# Editing a nanobody against a clostridial MarR regulator

The target was a MarR family transcriptional regulator from Clostridia.

Target sequence: MKTNFDITKILYSIKHINDLYYNLSTKAADECGITKPEADILAFLYNNPACDTAKDIAKLKGFSKAYVSKAVEPLLDKELIKIYIDKNDRRCQHLKLTEKSKPLVIKLQKMQIEFINKITDGIPKEDIEKYLEVMVGFANNALK

Starting nanobody, numbered sequentially: EVQLVESGGGLVQAGGSLRLSCVASGIDISTRLMAWYRQPPGNERDWVATIVRKSLDYADSVKGRFTVSRDNAKNTLYLQMNSLEPEDTATYYCWDFRNDIWGQGTLVTVSS

This is the structural model for those sequences.
Amino acid sequence: MKTNFDITKILYSIKHINDLYYNLSTKAADECGITKPEADILAFLYNNPACDTAKDIAKLKGFSKAYVSKAVEPLLDKELIKIYIDKNDRRCQHLKLTEKSKPLVIKLQKMQIEFINKITDGIPKEDIEKYLEVMVGFANNALK
Amino acid sequence: EVQLVESGGGLVQAGGSLRLSCVASGIDISTRLMAWYRQPPGNERDWVATIVRKSLDYADSVKGRFTVSRDNAKNTLYLQMNSLEPEDTATYYCWDFRNDIWGQGTLVTVSS
């Protein structure tokens, strides 16, 4: 006999967490004068310095190649990111944040801290740590 | 035509203060992202401070010593620099992100 658990609560919770992040990140992007895809890429590169190719970004964020492409070209044109070629694989292009990006990256970082503080408010640290471990497990199962 | 003109640079002794101005024309700076950068001799430009609407951000190296502000009636961005150190010696630039326009810069030299 399997224990039923409340699928409605699961889907409801995921939706509200995603909606909050979408709203906060869209507001931050608008304040900076960039698009949401541009903001998503800048924030990703700041948080993931070891995963800095367009392929890695698309894979880890679940973005389409078109979505990533939509942000990368304008960010290059604005000089908010630069491309450099991998020393060991010349077909591999790395994206790096520039000094020009600092004003935008700092505002996006503050937005992400606000998001985390809002969803974790009043929750003990050990419960947050367990939740993250379980959610990574869920994500790995979903990718199978 | 959009122009940014910095002024207020000069020679100052360590521990001193300066106030830089950036007068904008052809744009309204009141709500846009404006920033100060500095270029030390022989180095690249480094971010110093940002103002957008009511939000102020500073590089760690200047936090607590520098204050960015603006006067919307004069369409002017300011950088108040206190407790200046020789390491603050640089050409200071204002930047309008939306148009990617820089001023020509104003030189600040801090002597010991």
């Amino acid at each position: 006999m399997k224990t039923n658990f409340d699928i409605t609560k699961i889907l409801y919770s995921i939706k509200h967490i995603n909606d909050l992040y979408y709203n906060l990140s869209t507001k931050a992007a608008d304040e900076c004068g960039i698009t949401k895809p541009e903001a998503d890429i800048l924030a990703f590169l700041y948080n993931n310095p070891a995963c800095d190719t367009a392929k890695d970004i698309a894979k880890l964020k679940g973005f389409s190649k078109a979505y990533v492409s939509k942000a990368v070209e304008p960010l290059l044109d604005k000089e908010l990111i630069k491309i450099y070629i991998d020393k060991n694989d010349r077909r591999c292009q790395h994206l790096k944040l520039t000094e020009k990006s600092k004003p935008l990256v700092i505002k996006l970082q503050k937005m992400q801290i606000e998001f985390i503080n809002k969803i974790t408010d009043g929750i003990p640290k050990e419960d947050i740590e367990k939740y993250l471990e379980v959610m990574v497990g869920f994500a790995n199962n979903a990718l199978k | 035509e959009v122009q940014l003109v910095e002024s207020g640079g000069g020679l100052v002794q360590a521990g001193g203060s300066l106030r830089l101005s950036c007068v904008a024309s052809g744009i309204d700076i009141s709500t846009r992202l404006m920033a100060w950068y500095r270029q030390p001799p022989g180095n690249e430009r480094d971010w110093v401070a940002t103002i957008v609407r009511k939000s102020l951000d500073y590089a760690d190296s200047v936090k607590g010593r520098f204050t960015v502000s603006r006067d919307n009636a004069k369409n002017t961005l300011y950088l108040q620099m206190n407790s200046l150190e020789p390491e603050d010696t640089a050409t200071y630039y204002c930047w309008d992100f939306r148009n990617d326009i820089w001023g020509q810069g104003t030189l600040v030299t801090v002597s010991s």

All structures and binding changes described here were computed predictions, not measurements.

## CDR2 and its neighbouring loops

The first trial combined T50I and D100V. The binder's T50, in CDR2, rested against target P103, while its D100, in CDR3, formed a salt bridge with target K100 and lay near the like-charged E79. With both edits in place, the binder was predicted to fall far short of the starting design. It could not be placed reliably on the target. Losing the salt bridge or crowding the proline may have been responsible, and neither edit was kept.

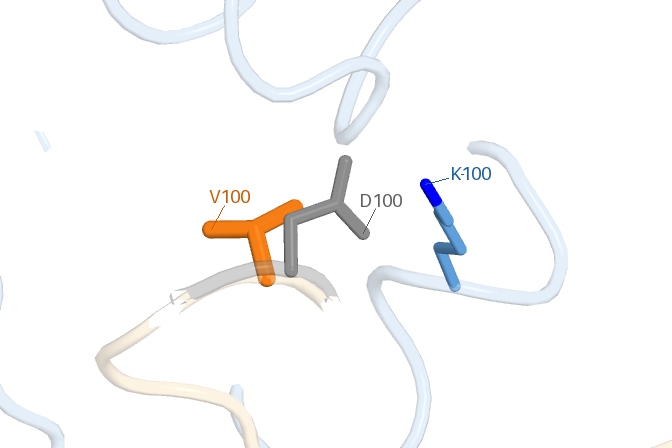
D100V overlaid on the earlier pose beside target K100, with the old side chain gray, the new one orange and the target blue. Only one of the repeated predictions is pictured each time, with dashes for its possible hydrogen bonds; a bond that most other predictions lack is treated as absent in the text.

Next came T50S and S55T, changing the threonine against target P103 and a serine that hydrogen-bonded to target K107. This pair tended to worsen predicted binding and was dropped. No dependable complex emerged to show whether removing a methyl group at 50 or adding one at 55 mattered more.

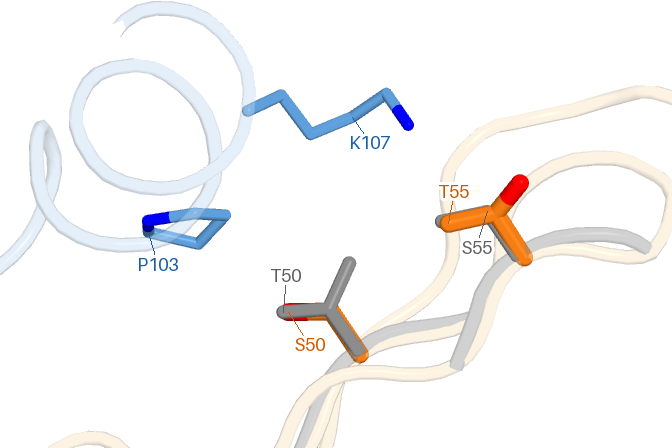
S55T and T50S overlaid on the earlier pose, with target P103 and K107.

D28I and S30R changed two CDR1 residues that had no consistent contact with the target. Their computed effect on binding was about neutral. The replacements made no lasting contact either, which probably explained the tolerance, and the starting design remained the running best.

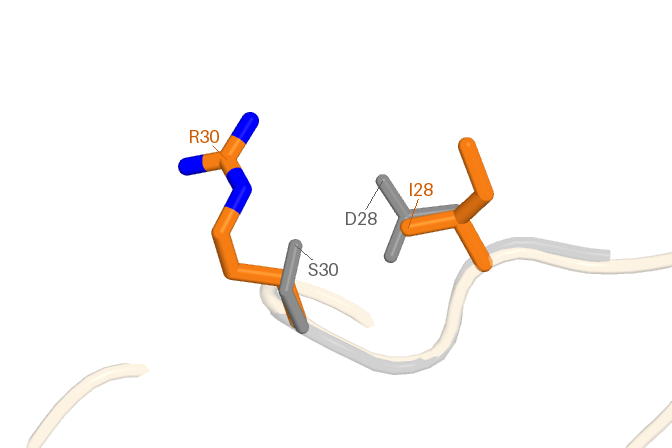
D28I and S30R, with no target residue near enough to draw.

T50D put an acid in place of the threonine touching target P103. For this variant, predicted affinity declined sharply, and the edit was discarded. Its binding position was uncertain, but a carboxylate would likely be costly to bury against a nonpolar proline ring.

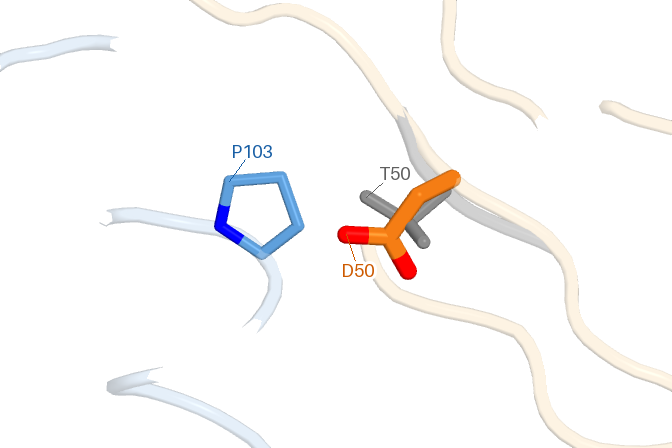
T50D overlaid on the earlier pose, with target P103.

## CDR3 around target K100

W95M replaced a CDR3 tryptophan that lay against target K100. With methionine in place, the modelled binder appeared to outbind the running best, and the edit was carried forward.

M95 only grazed the lysine, but contacts shifted elsewhere. Binder R53 gained a salt bridge to target E31, binder F97 met target P103, and binder R98 hydrogen-bonded to the backbone of target D30. Meanwhile, the binder's L33 lost target P103 and its Y37 lost target E99. The smaller, flexible side chain may have let the loops settle into a better overall fit.

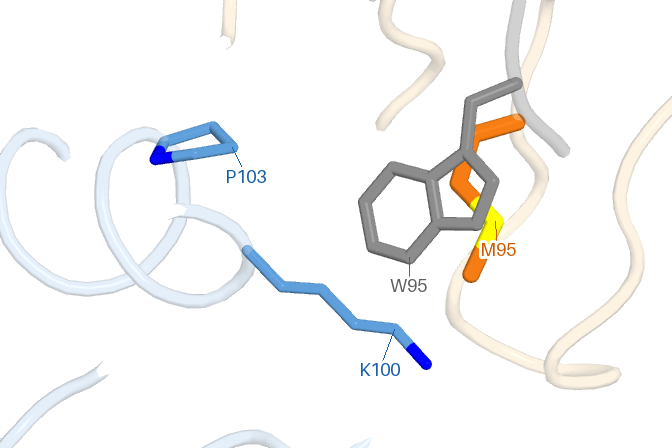
W95M with target K100 and P103.

The following trial paired R98G with D100R. Binder R98 had held target D30 through a salt bridge and a backbone hydrogen bond, and also touched G33, while binder D100 paired with target K100. These edits greatly worsened predicted binding and were set aside. No trustworthy arrangement was found. Plausibly, giving up both charge pairs and pointing an arginine toward a lysine left CDR3 poorly anchored.

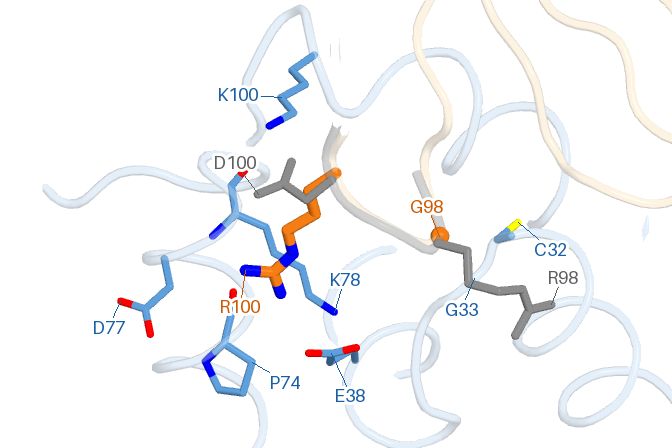
D100R and R98G overlaid on the earlier pose, with target C32, G33, E38, P74, D77, K78 and K100.

## The loops near target E31, K107 and K110

D28T and V52L were tried together. Binder D28 had no regular partner, whereas V52 leaned on target K107. The predicted effect on binding was positive, making this variant the running best.

T28 stayed out of contact, but L52 reached target E31 as well as K107, and binder L33 also gained contact with K107. The longer leucine may have filled space along the nonpolar stems of these charged side chains, although the trial did not separate the two edits.

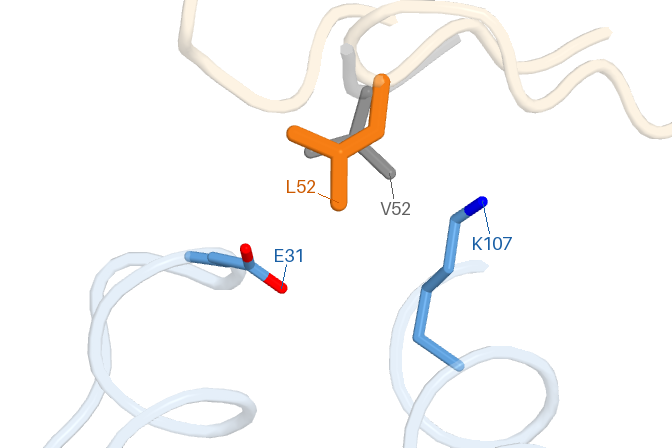
V52L with target E31 and K107.

S30G and L56T altered binder residues in CDR1 and CDR2, neither of which steadily touched the target. For this variant, computed affinity improved, and both edits were kept. G30 found no partner and T56 only brushed target K110, so the contacts did not explain the gain.

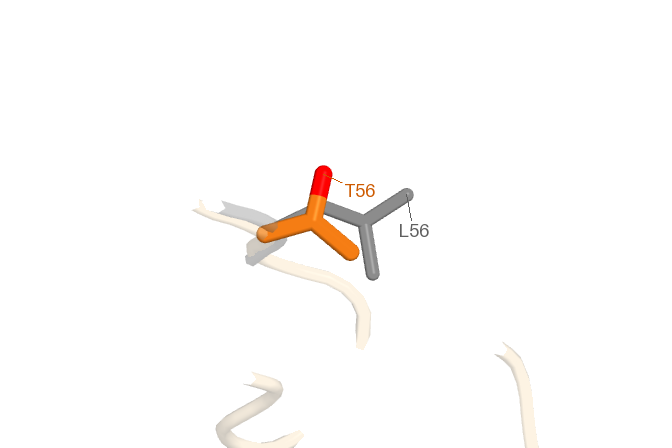
L56T, with no target residue within drawing distance.

L52V and D100S came next. The binder's leucine had contacted target E31 and K107, and its aspartate now touched target K78 while bridging to K100. With these edits, the binder was predicted to underperform the running best by a wide margin, so neither stayed. Its placement was unresolved. Valine at 52 had been compatible with earlier complexes, which made the loss of the aspartate's charge the likelier cause.

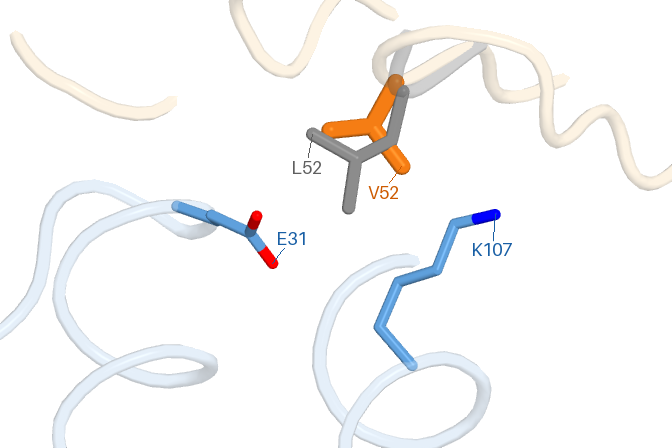
L52V overlaid on the earlier pose, with target E31 and K107.

R53D reversed the charge that paired with target E31, while F97L shrank the side chain lying over target P103 and L104. Together they made modelled binding much worse and were rejected. L97 retained both contacts, but D53 had no stable partner, and binder L33 lost target K107. Repulsion from E31 was a plausible cause, though the missing aromatic ring could also have contributed.

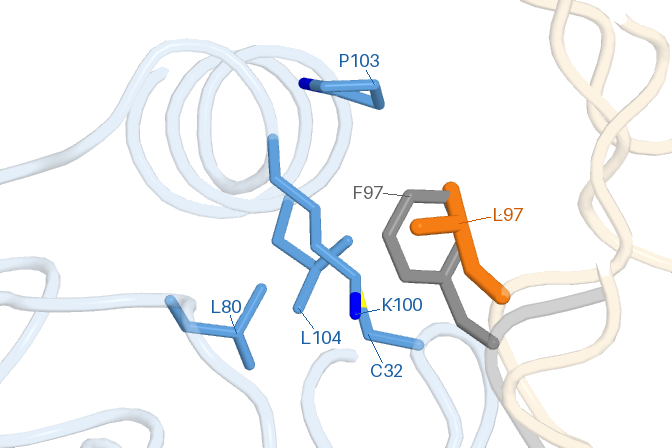
F97L with target C32, L80, K100, P103 and L104.

## CDR1 and CDR3 along the target helices

D100T, made alone, replaced the binder aspartate that touched target K78 and formed the salt bridge to K100. Its effect on predicted binding was strongly negative, and aspartate was retained. The variant had no reliable docking position, just like those carrying valine, arginine or serine here. Because this edit stood alone, it gave the clearest reason to infer that position 100 needed its negative charge.

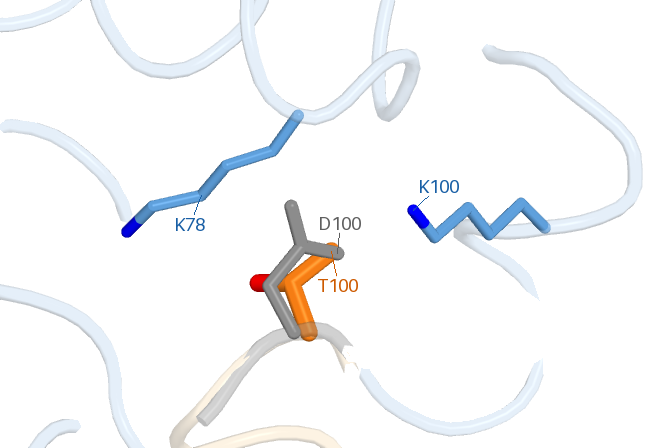
D100T overlaid on the earlier pose, with target K78 and K100.

A35Y enlarged a CDR1 alanine that made only glancing contact with target P103. Expected affinity fell steeply, and the edit was dropped. The new contacts could not be established, but there was probably too little room for tyrosine. A light contact need not mean that a cavity lies beside it.

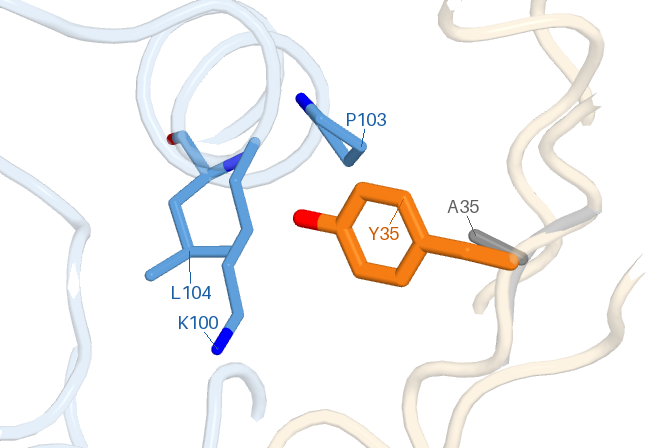
A35Y overlaid on the earlier pose, with target K100, P103 and L104.

F97Q exchanged the binder's ring against target P103 and L104 for a polar amide. With glutamine in place, the binder appeared far weaker in the prediction than the running best, which stayed unchanged. No convincing complex formed. Glutamine was likely a poor match for this nonpolar patch, where its amide would have few hydrogen-bond partners.

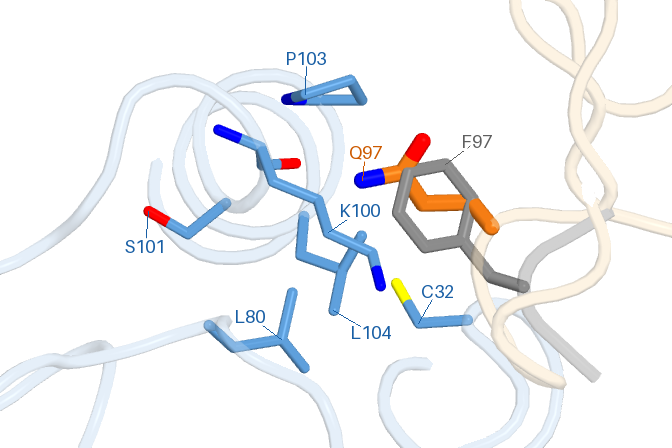
F97Q overlaid on the earlier pose, with target C32, L80, K100, S101, P103 and L104.

R98W replaced the binder arginine that formed a salt bridge with target D30. This edit severely worsened computed binding and was not kept. With the geometry uncertain, either the missing positive charge or the bulk of the rigid indole could have been the cause.

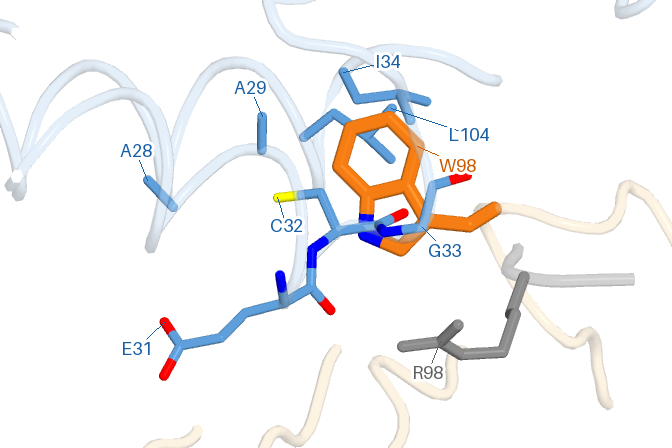
R98W overlaid on the earlier pose, with target A28, A29, E31, C32, G33, I34 and L104.

L33K was combined with D57E. Binder L33 had nestled against target C32, L104 and K107, while binder D57 touched target I106 and formed salt bridges with K107 and K110. The modelled effect on binding was heavily negative, and both edits were discarded. The variant's position on the target was unclear. Lysine may have brought an unwelcome charge into a nonpolar contact beside K107, or the longer acid may have misaligned the salt bridges.

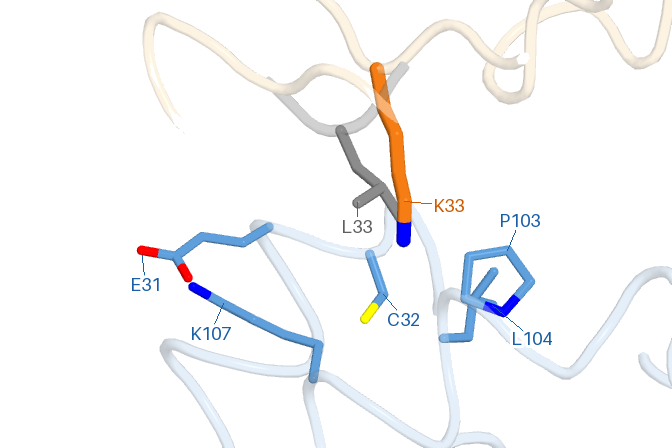
L33K with target E31, C32, P103, L104 and K107.

## The interface as a whole

The best design carried D28T, S30G, V52L, L56T and W95M. It was predicted to bind far better than the start, with moderate confidence in the modelled interface.

Final sequence: EVQLVESGGGLVQAGGSLRLSCVASGITIGTRLMAWYRQPPGNERDWVATILRKSTDYADSVKGRFTVSRDNAKNTLYLQMNSLEPEDTATYYCMDFRNDIWGQGTLVTVSS

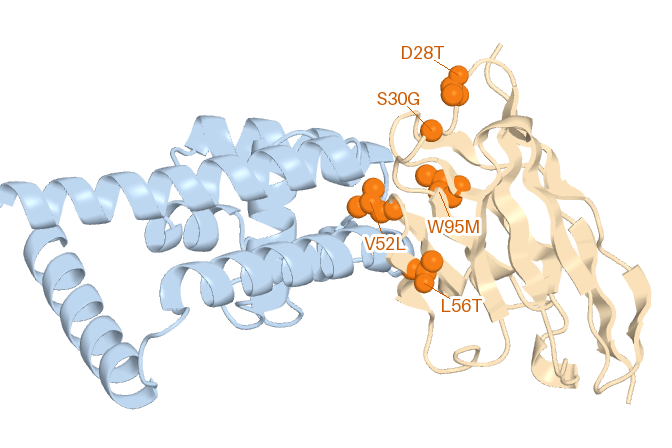
The final complex, with the target pale blue, the binder pale orange and side chains that differ from the start as orange spheres.

The predictions favored matched charges around a nonpolar centre. Single edits supported an acid at binder position 100 facing target K100, arginine at 98 facing target D30, and a hydrophobic side chain, phenylalanine, at 97 over target P103 and L104. Paired edits suggested, less firmly, a positive charge at 53 for target E31, aspartate at 57 for target K107 and K110, and leucines at 33 and 52. The binder's framework residues Y37, W47 and W102 also contacted the target stretch from E99 to I106, but were never varied.

Near target K100 and P103, the predictions favored modest size in the binder: methionine over tryptophan at 95, alanine at 35 and threonine at 50. They argued against adding bulk at 35, putting an acid at 50 or a polar amide at 97, and giving up the surrounding salt bridges.